The surface this nanobody covers on its target, a PRC-barrel domain-containing protein from unclassified Candidatus Bathyarchaeota, brings together a β-strand, a helical stretch and neighbouring loops. Every structure and outcome here is a prediction, with no binding measurements behind it.

Target sequence: MFMRPSELEGKNVIETGGRILGTVSGIEFDLSSWKVTHLKVQLSYDSVESLGYKRPRLGRVEIKVPVDVVKAVSDVITIDKSIKDLRRPT

Starting nanobody: QVQLVETGGGLVQPGGSLRLSCTASGFSGYIVRWTWYRQAPGKQRELVAVINILSGSINYTDSVRGRFTISRDNTKNMVYLQMNSLKPEDTAVYYCNVLNLTSWGQGTQVTVSS

Numbering runs sequentially along each chain, without an antibody scheme. At the start, the binder's CDR1 loop lies along target K71, A72 and V73, CDR2 meets target V67 and D68, and CDR3 rests against target K71. Each round makes substitutions in the incumbent, the best design so far, and is judged against it.

## Position 29

What does G29→R do in CDR1? It is computed to be unfavorable. The glycine only grazes target V73 and S74, and with arginine the model cannot place the binder reliably. A long, charged side chain may be hard to accommodate here, so G29 stays.

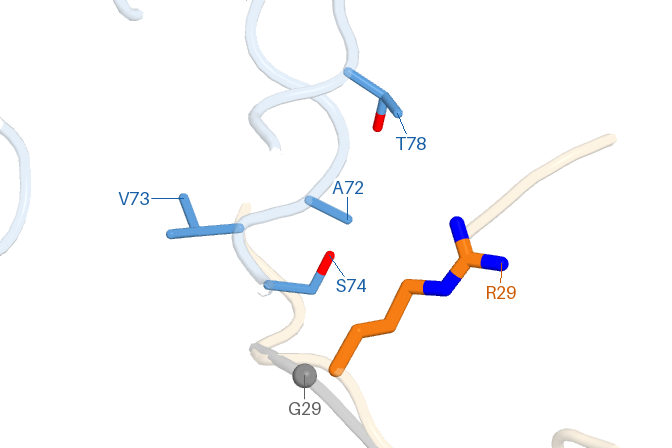
G29→R near target V73 and S74, with the old side chain gray, the new one orange and target residues blue. In every panel, a dashed line is a polar contact in that particular model; the discussion ignores those that don't recur across predictions.

## Position 30

How does Y30→S fare in CDR1? It is predicted to be tolerated, with no real change, and the incumbent stands. Serine loses tyrosine's contact with target M3 but keeps target M1 and the backbone hydrogen bond to target V73. Binder R33 also gains a hydrogen bond to the backbone of target D68. The aromatic ring seems dispensable.

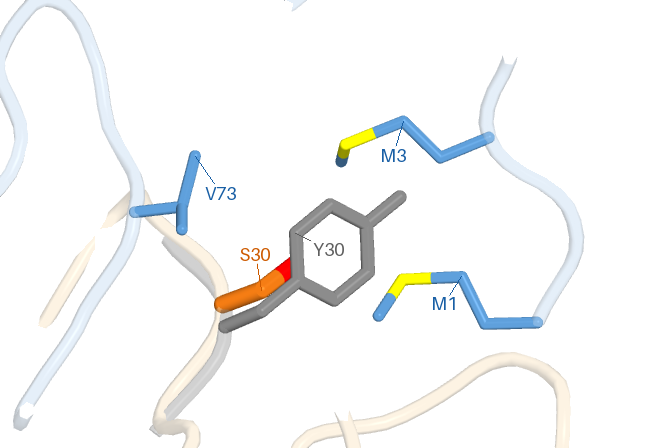
Y30→S beside target M1, M3 and V73.

## Positions 30 and 52

What comes of Y30→V/N52→R? The modelled interface improves, and both substitutions carry forward. Like serine, V30 keeps target M1 and the bond to target V73 while losing target M3. In CDR2, N52 hydrogen-bonded to the backbone of target V67, whereas R52 bonds to the backbone of target D68 and lies against that residue. Binder L99 loses contact with target K71. Arginine plausibly suits an acidic neighbour, but neither change is tested alone.

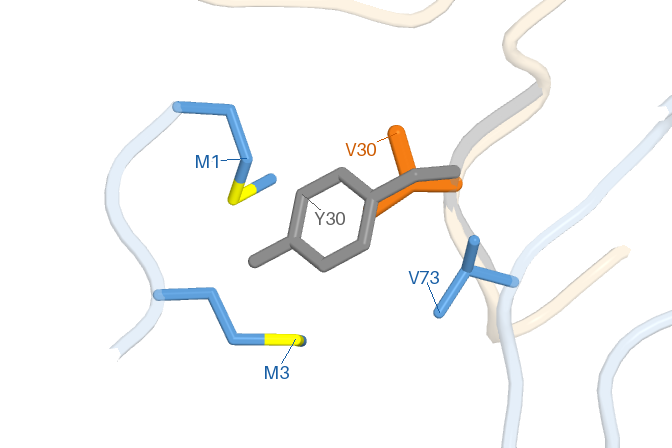
Y30→V beside target M1, M3 and V73.

## Positions 54 and 55

How does CDR2 respond to L54→V/S55→R? The pair is predicted to be severely damaging, leaving no dependable model of the complex. L54 covered target V67 and V70, and S55 hydrogen-bonded to target D68. Valine may reach too little of that hydrophobic patch, or arginine may be too large for the serine's place.

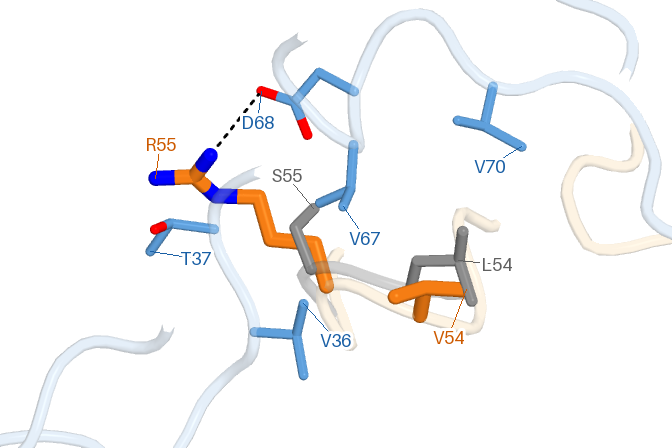
L54→V/S55→R near target V67, D68 and V70.

## Positions 30, 32 and 56

What about V30→T/V32→Y/G56→N? This variant underperforms badly in silico, and its placement is uncertain. In the incumbent, V30 and V32 pair backbone to backbone with target V73 and K71, V32 nestles against target V70, K71 and A72, and G56 in CDR2 brushes target K35. Added polarity or bulk could disturb the pairing, though no single substitution can be blamed.

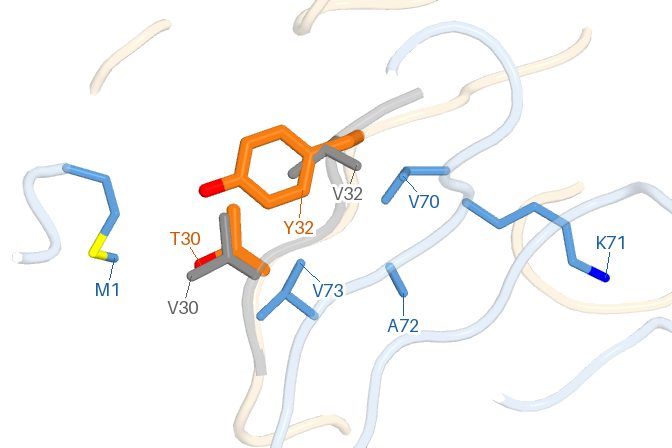
V30→T and V32→Y near target M1 and V70 to V73.

## Position 55

What happens with S55→Y? By the model, the binder is far less likely to bind. Serine's hydrogen bond to target D68 gives way to an unresolved complex. Tyrosine also has a hydroxyl, but holds it much farther from the backbone. Together with the earlier arginine variant, this suggests that a small side chain fits best.

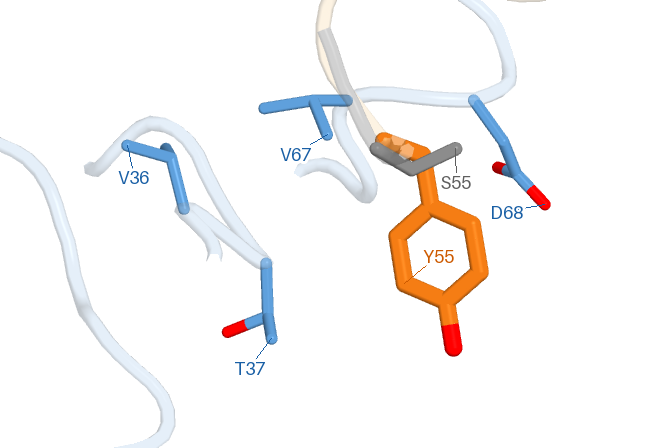
S55→Y near target V36, V67 and D68.

## Positions 33 and 54

Where does R33→W/L54→N lead? The modelled interface deteriorates sharply, and no convincing arrangement emerges. R33 in CDR1 formed a salt bridge with target D80 and a backbone hydrogen bond with target K71, despite lying near that lysine's like charge. Tryptophan cannot make the salt bridge, and asparagine is a polar replacement for the leucine on target V67 and V70. Either could be costly.

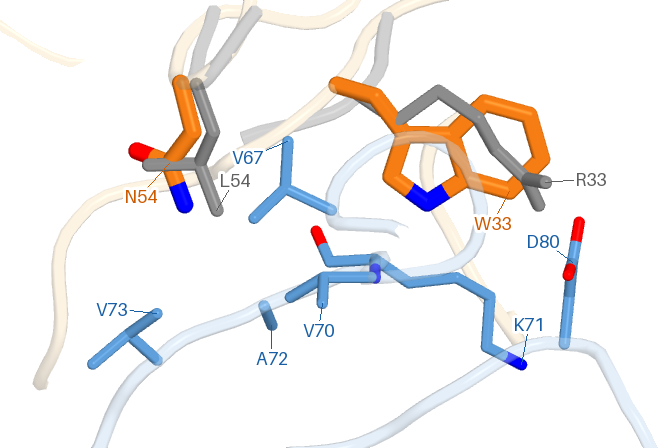
R33→W/L54→N laid onto the incumbent's pose, near target V67, V70, K71 and D80.

## Position 27

What is the effect of F27→L in CDR1? It is computed to be strongly unfavorable. Phenylalanine rests on target A72, while the leucine variant finds no trustworthy fit. So modest a contact hardly explains the size of the loss; the ring may also support the loop's shape.

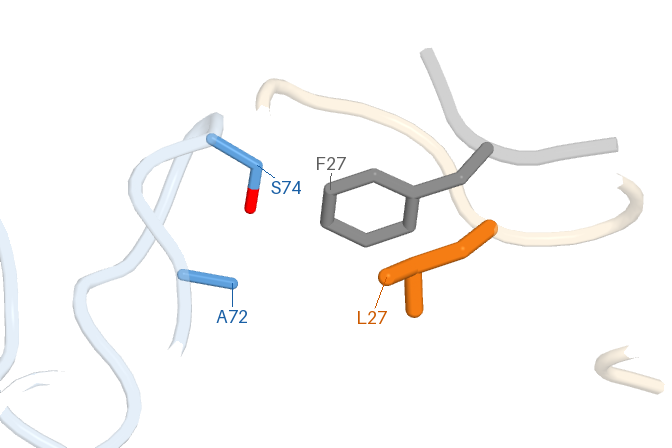
F27→L beside target A72 and S74.

## Positions 29, 30 and 57

How does G29→R/V30→I/S57→P turn out? It is predicted to be heavily damaging, with the binder's position left in doubt. G29 lay lightly against target V73 and S74, V30 met target M1 and V73, and S57 skimmed target D68. R29 was already unfavorable alone in the starting design, and proline may additionally constrain CDR2.

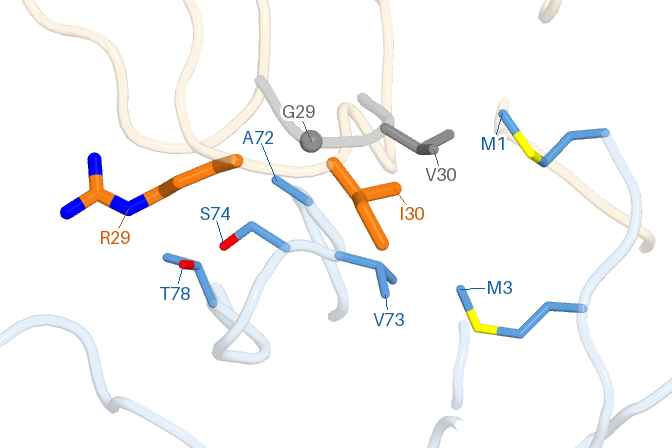
G29→R and V30→I laid onto the incumbent's pose, near target M1, M3, V73 and S74.

## Position 32

What follows from V32→F? The variant falls far short of the incumbent in silico. Valine sat against target V70, K71 and A72 while its backbone bonded to K71, and phenylalanine yields no reliable complex. This particular ring apparently fits poorly in this setting, although the contacts do not reveal why.

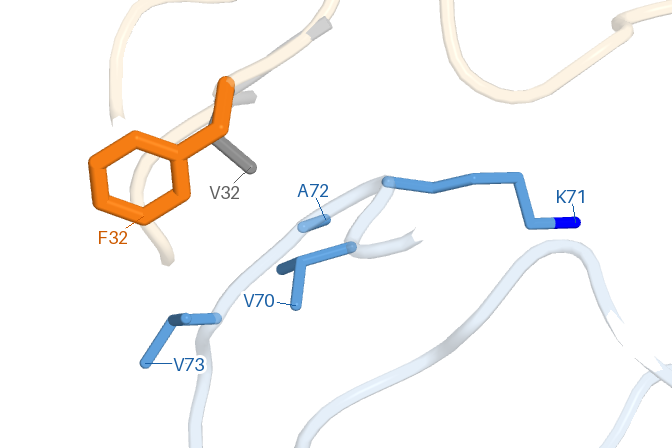
V32→F beside target V70, K71, A72 and V73.

## Positions 52 and 57

What does R52→G/S57→N bring? It leaves the binder much less likely to bind, by the model, with no settled orientation. Glycine removes the side chain that lay along target D68 and bonded to its backbone, whereas S57 made only glancing contact there. Losing arginine is the likelier cause, but the two changes are not separated.

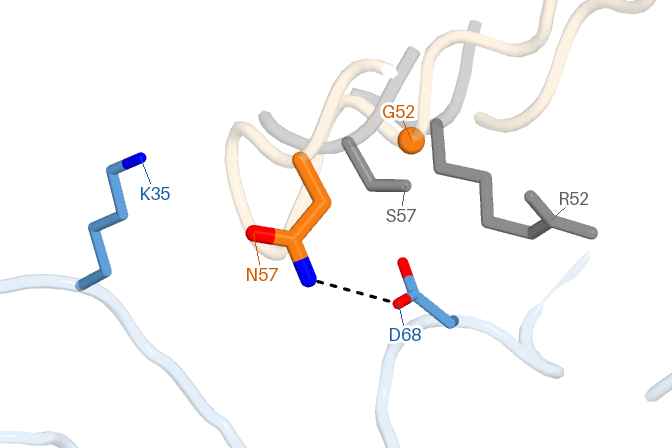
R52→G/S57→N near target K35 and D68.

## Position 100

How does N100→D play out in CDR3? It is predicted to be advantageous and joins the incumbent. Asparagine had no lasting target contact, but the similarly sized aspartate forms a salt bridge with target K71. Binder L99 regains its packing against that lysine, while binder R33 and L99 lose backbone hydrogen bonds to it. The new charge pairing seems to outweigh those losses.

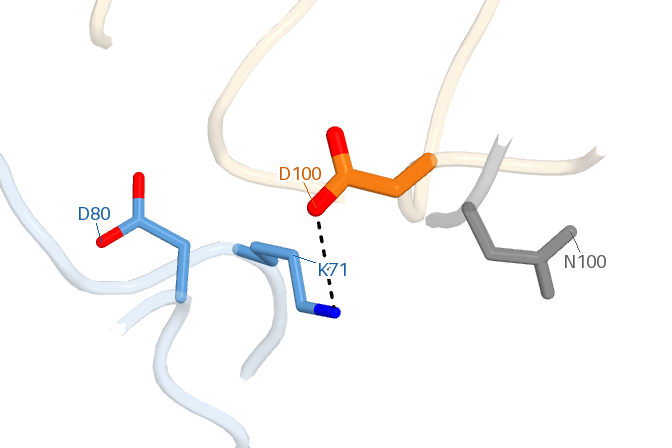
N100→D near target K71 and D80.

## Position 98

What does V98→P do in CDR3? The modelled interface improves, so proline is kept. Valine made no steady contact, and proline scarcely reaches target K71. Elsewhere, binder R33 recovers its backbone bond to target K71 and binder R52 gains a salt bridge with target D80, while binder L99 loses its packing. Proline restricts the backbone, so it may act by shaping the loop.

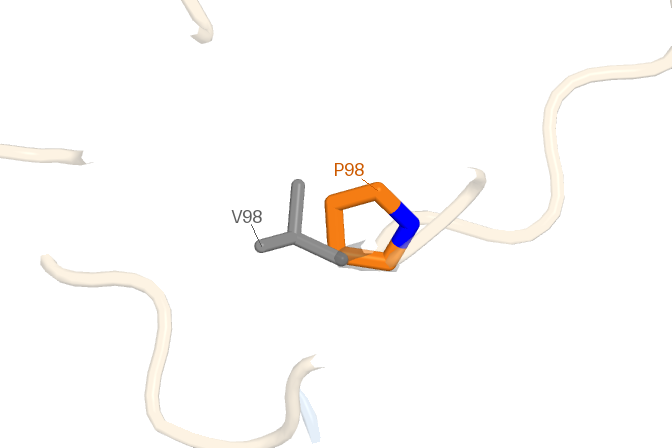
V98→P, with no target residue close enough to be drawn.

## Positions 28, 32 and 54

What results from S28→N/V32→W/L54→I? The variant outperforms the incumbent in silico, and all three substitutions carry forward. V32 touched target V70 and K71; W32 spreads across target L8, V67, V70 and V73 and keeps the backbone bond to K71. I54 retains target V67 but gives up V70, and N28 brushes target S74 where serine had no steady contact.

Binder F27 also gains target S74, binder V30 gains target M3, and binder S55 bonds to the backbone-level partner K35 on the target, while R52 loses its salt bridge. Wider hydrophobic burial is an appealing explanation. Since phenylalanine failed at 32, however, size alone is not enough: tryptophan's shape or the accompanying changes may matter.

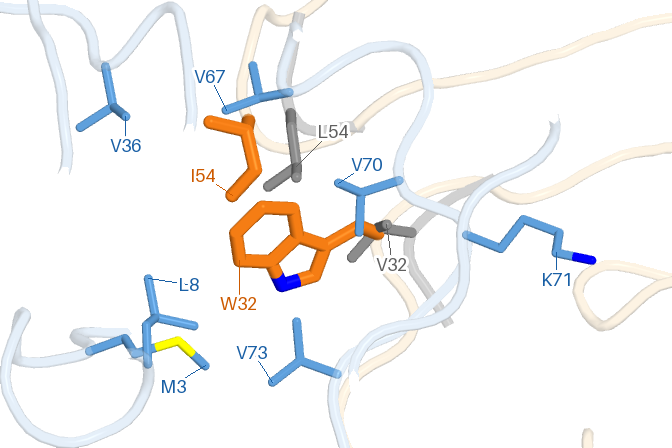
V32→W and L54→I near target L8, V67, V70 and V73.

## Positions 32, 33 and 99

How does W32→Y/R33→N/L99→E compare? It is computed to be highly unfavorable, and the complex becomes uncertain. Tyrosine is smaller and more polar than the tryptophan on the target's hydrophobic patch, asparagine lacks the charge that paired with target D80, and glutamate adds a charge where L99 grazed target K71 and A72. Any of these could contribute.

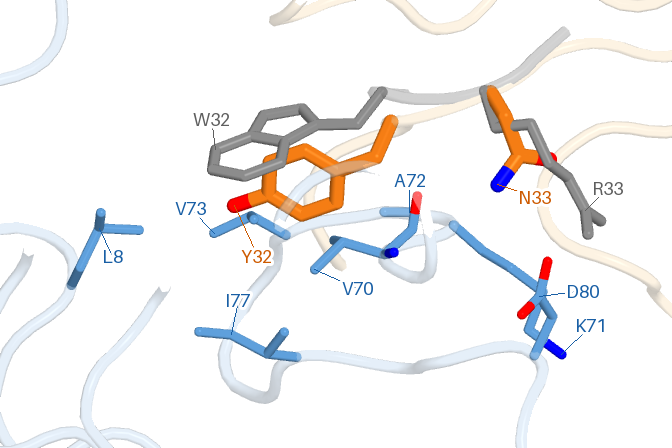
W32→Y and R33→N laid onto the incumbent's pose, near target L8, V70, K71 and D80.

## Position 33

What happens with R33→G? The modelled interface deteriorates drastically, with no credible placement. Arginine lay against target K71, bonded to its backbone and made a salt bridge with target D80. Glycine removes the side chain and loosens the backbone. All the variants that replace R33 fare badly, which points to the value of its charge and reach.

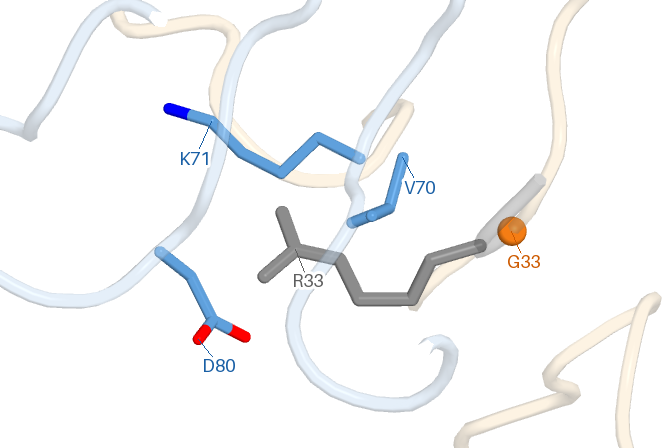
R33→G laid onto the incumbent's pose, near target V70, K71 and D80.

## Position 52

What does R52→L do? It underperforms in silico. Leucine still lies against target D68 but cannot supply arginine's hydrogen bond to its backbone, and binder R33 now sits near the like charge of target K71. Packing alone appears insufficient beside this acidic residue.

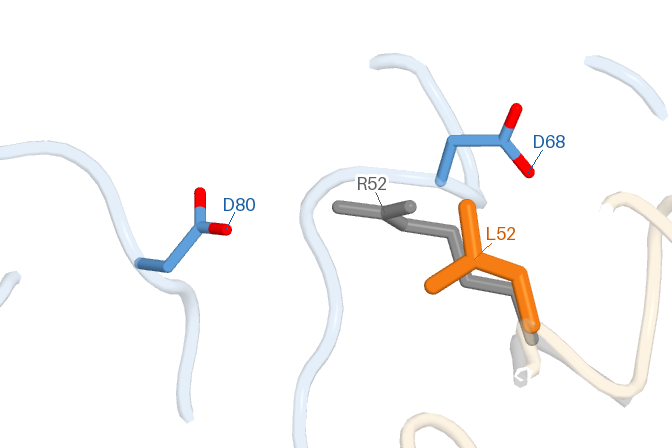
R52→L near target D68 and D80.

## Position 98 revisited

And P98→G? It is predicted to be very damaging. Both residues only skim target K71, but binder D100 loses its salt bridge to that lysine, and binder R33 lies near the lysine's charge while gaining packing against target D80. A more flexible CDR3 may hold the aspartate in place less well than either proline or valine did.

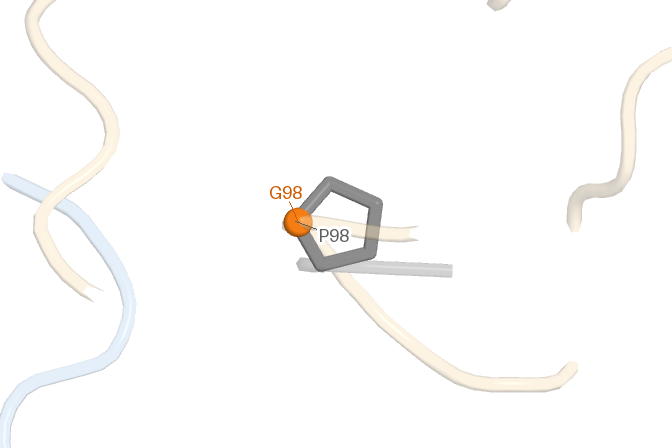
P98→G, with no target residue close enough to be drawn.

## The resulting design

The best design carries S28→N/Y30→V/V32→W/N52→R/L54→I/V98→P/N100→D. It far outperforms the starting nanobody in silico, and its interface is modelled with confidence.

Final sequence: QVQLVETGGGLVQPGGSLRLSCTASGFNGVIWRWTWYRQAPGKQRELVAVIRIISGSINYTDSVRGRFTISRDNTKNMVYLQMNSLKPEDTAVYYCNPLDLTSWGQGTQVTVSS

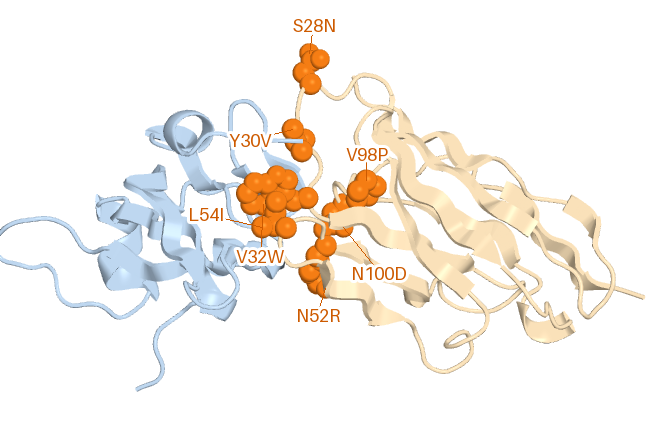
The whole final complex, with the target pale blue, the binder pale orange and side chains that differ from the start as orange spheres.

## What this target wants

The predictions favor a CDR1 that pairs its backbone with target K71 and V73 through binder positions 30, 32 and 33. Hydrophobic side chains complete the fit: F27 against target A72 and S74, V30 against target M1 and M3, and W32, in the company of I54, over the patch formed by target L8, V67, V70 and V73.

Around this core, they favor complementary polar groups: binder R33 for target D80, binder D100 for target K71, and binder R52 and a small S55 for target D68. Proline at binder position 98 seems to support CDR3.

The model argues against arginine at binder position 29, leucine at 27 or 52, bulk at 55 and glycine at 33 or 98. Phenylalanine at 32 also fares poorly, as does tyrosine there in the combinations tried.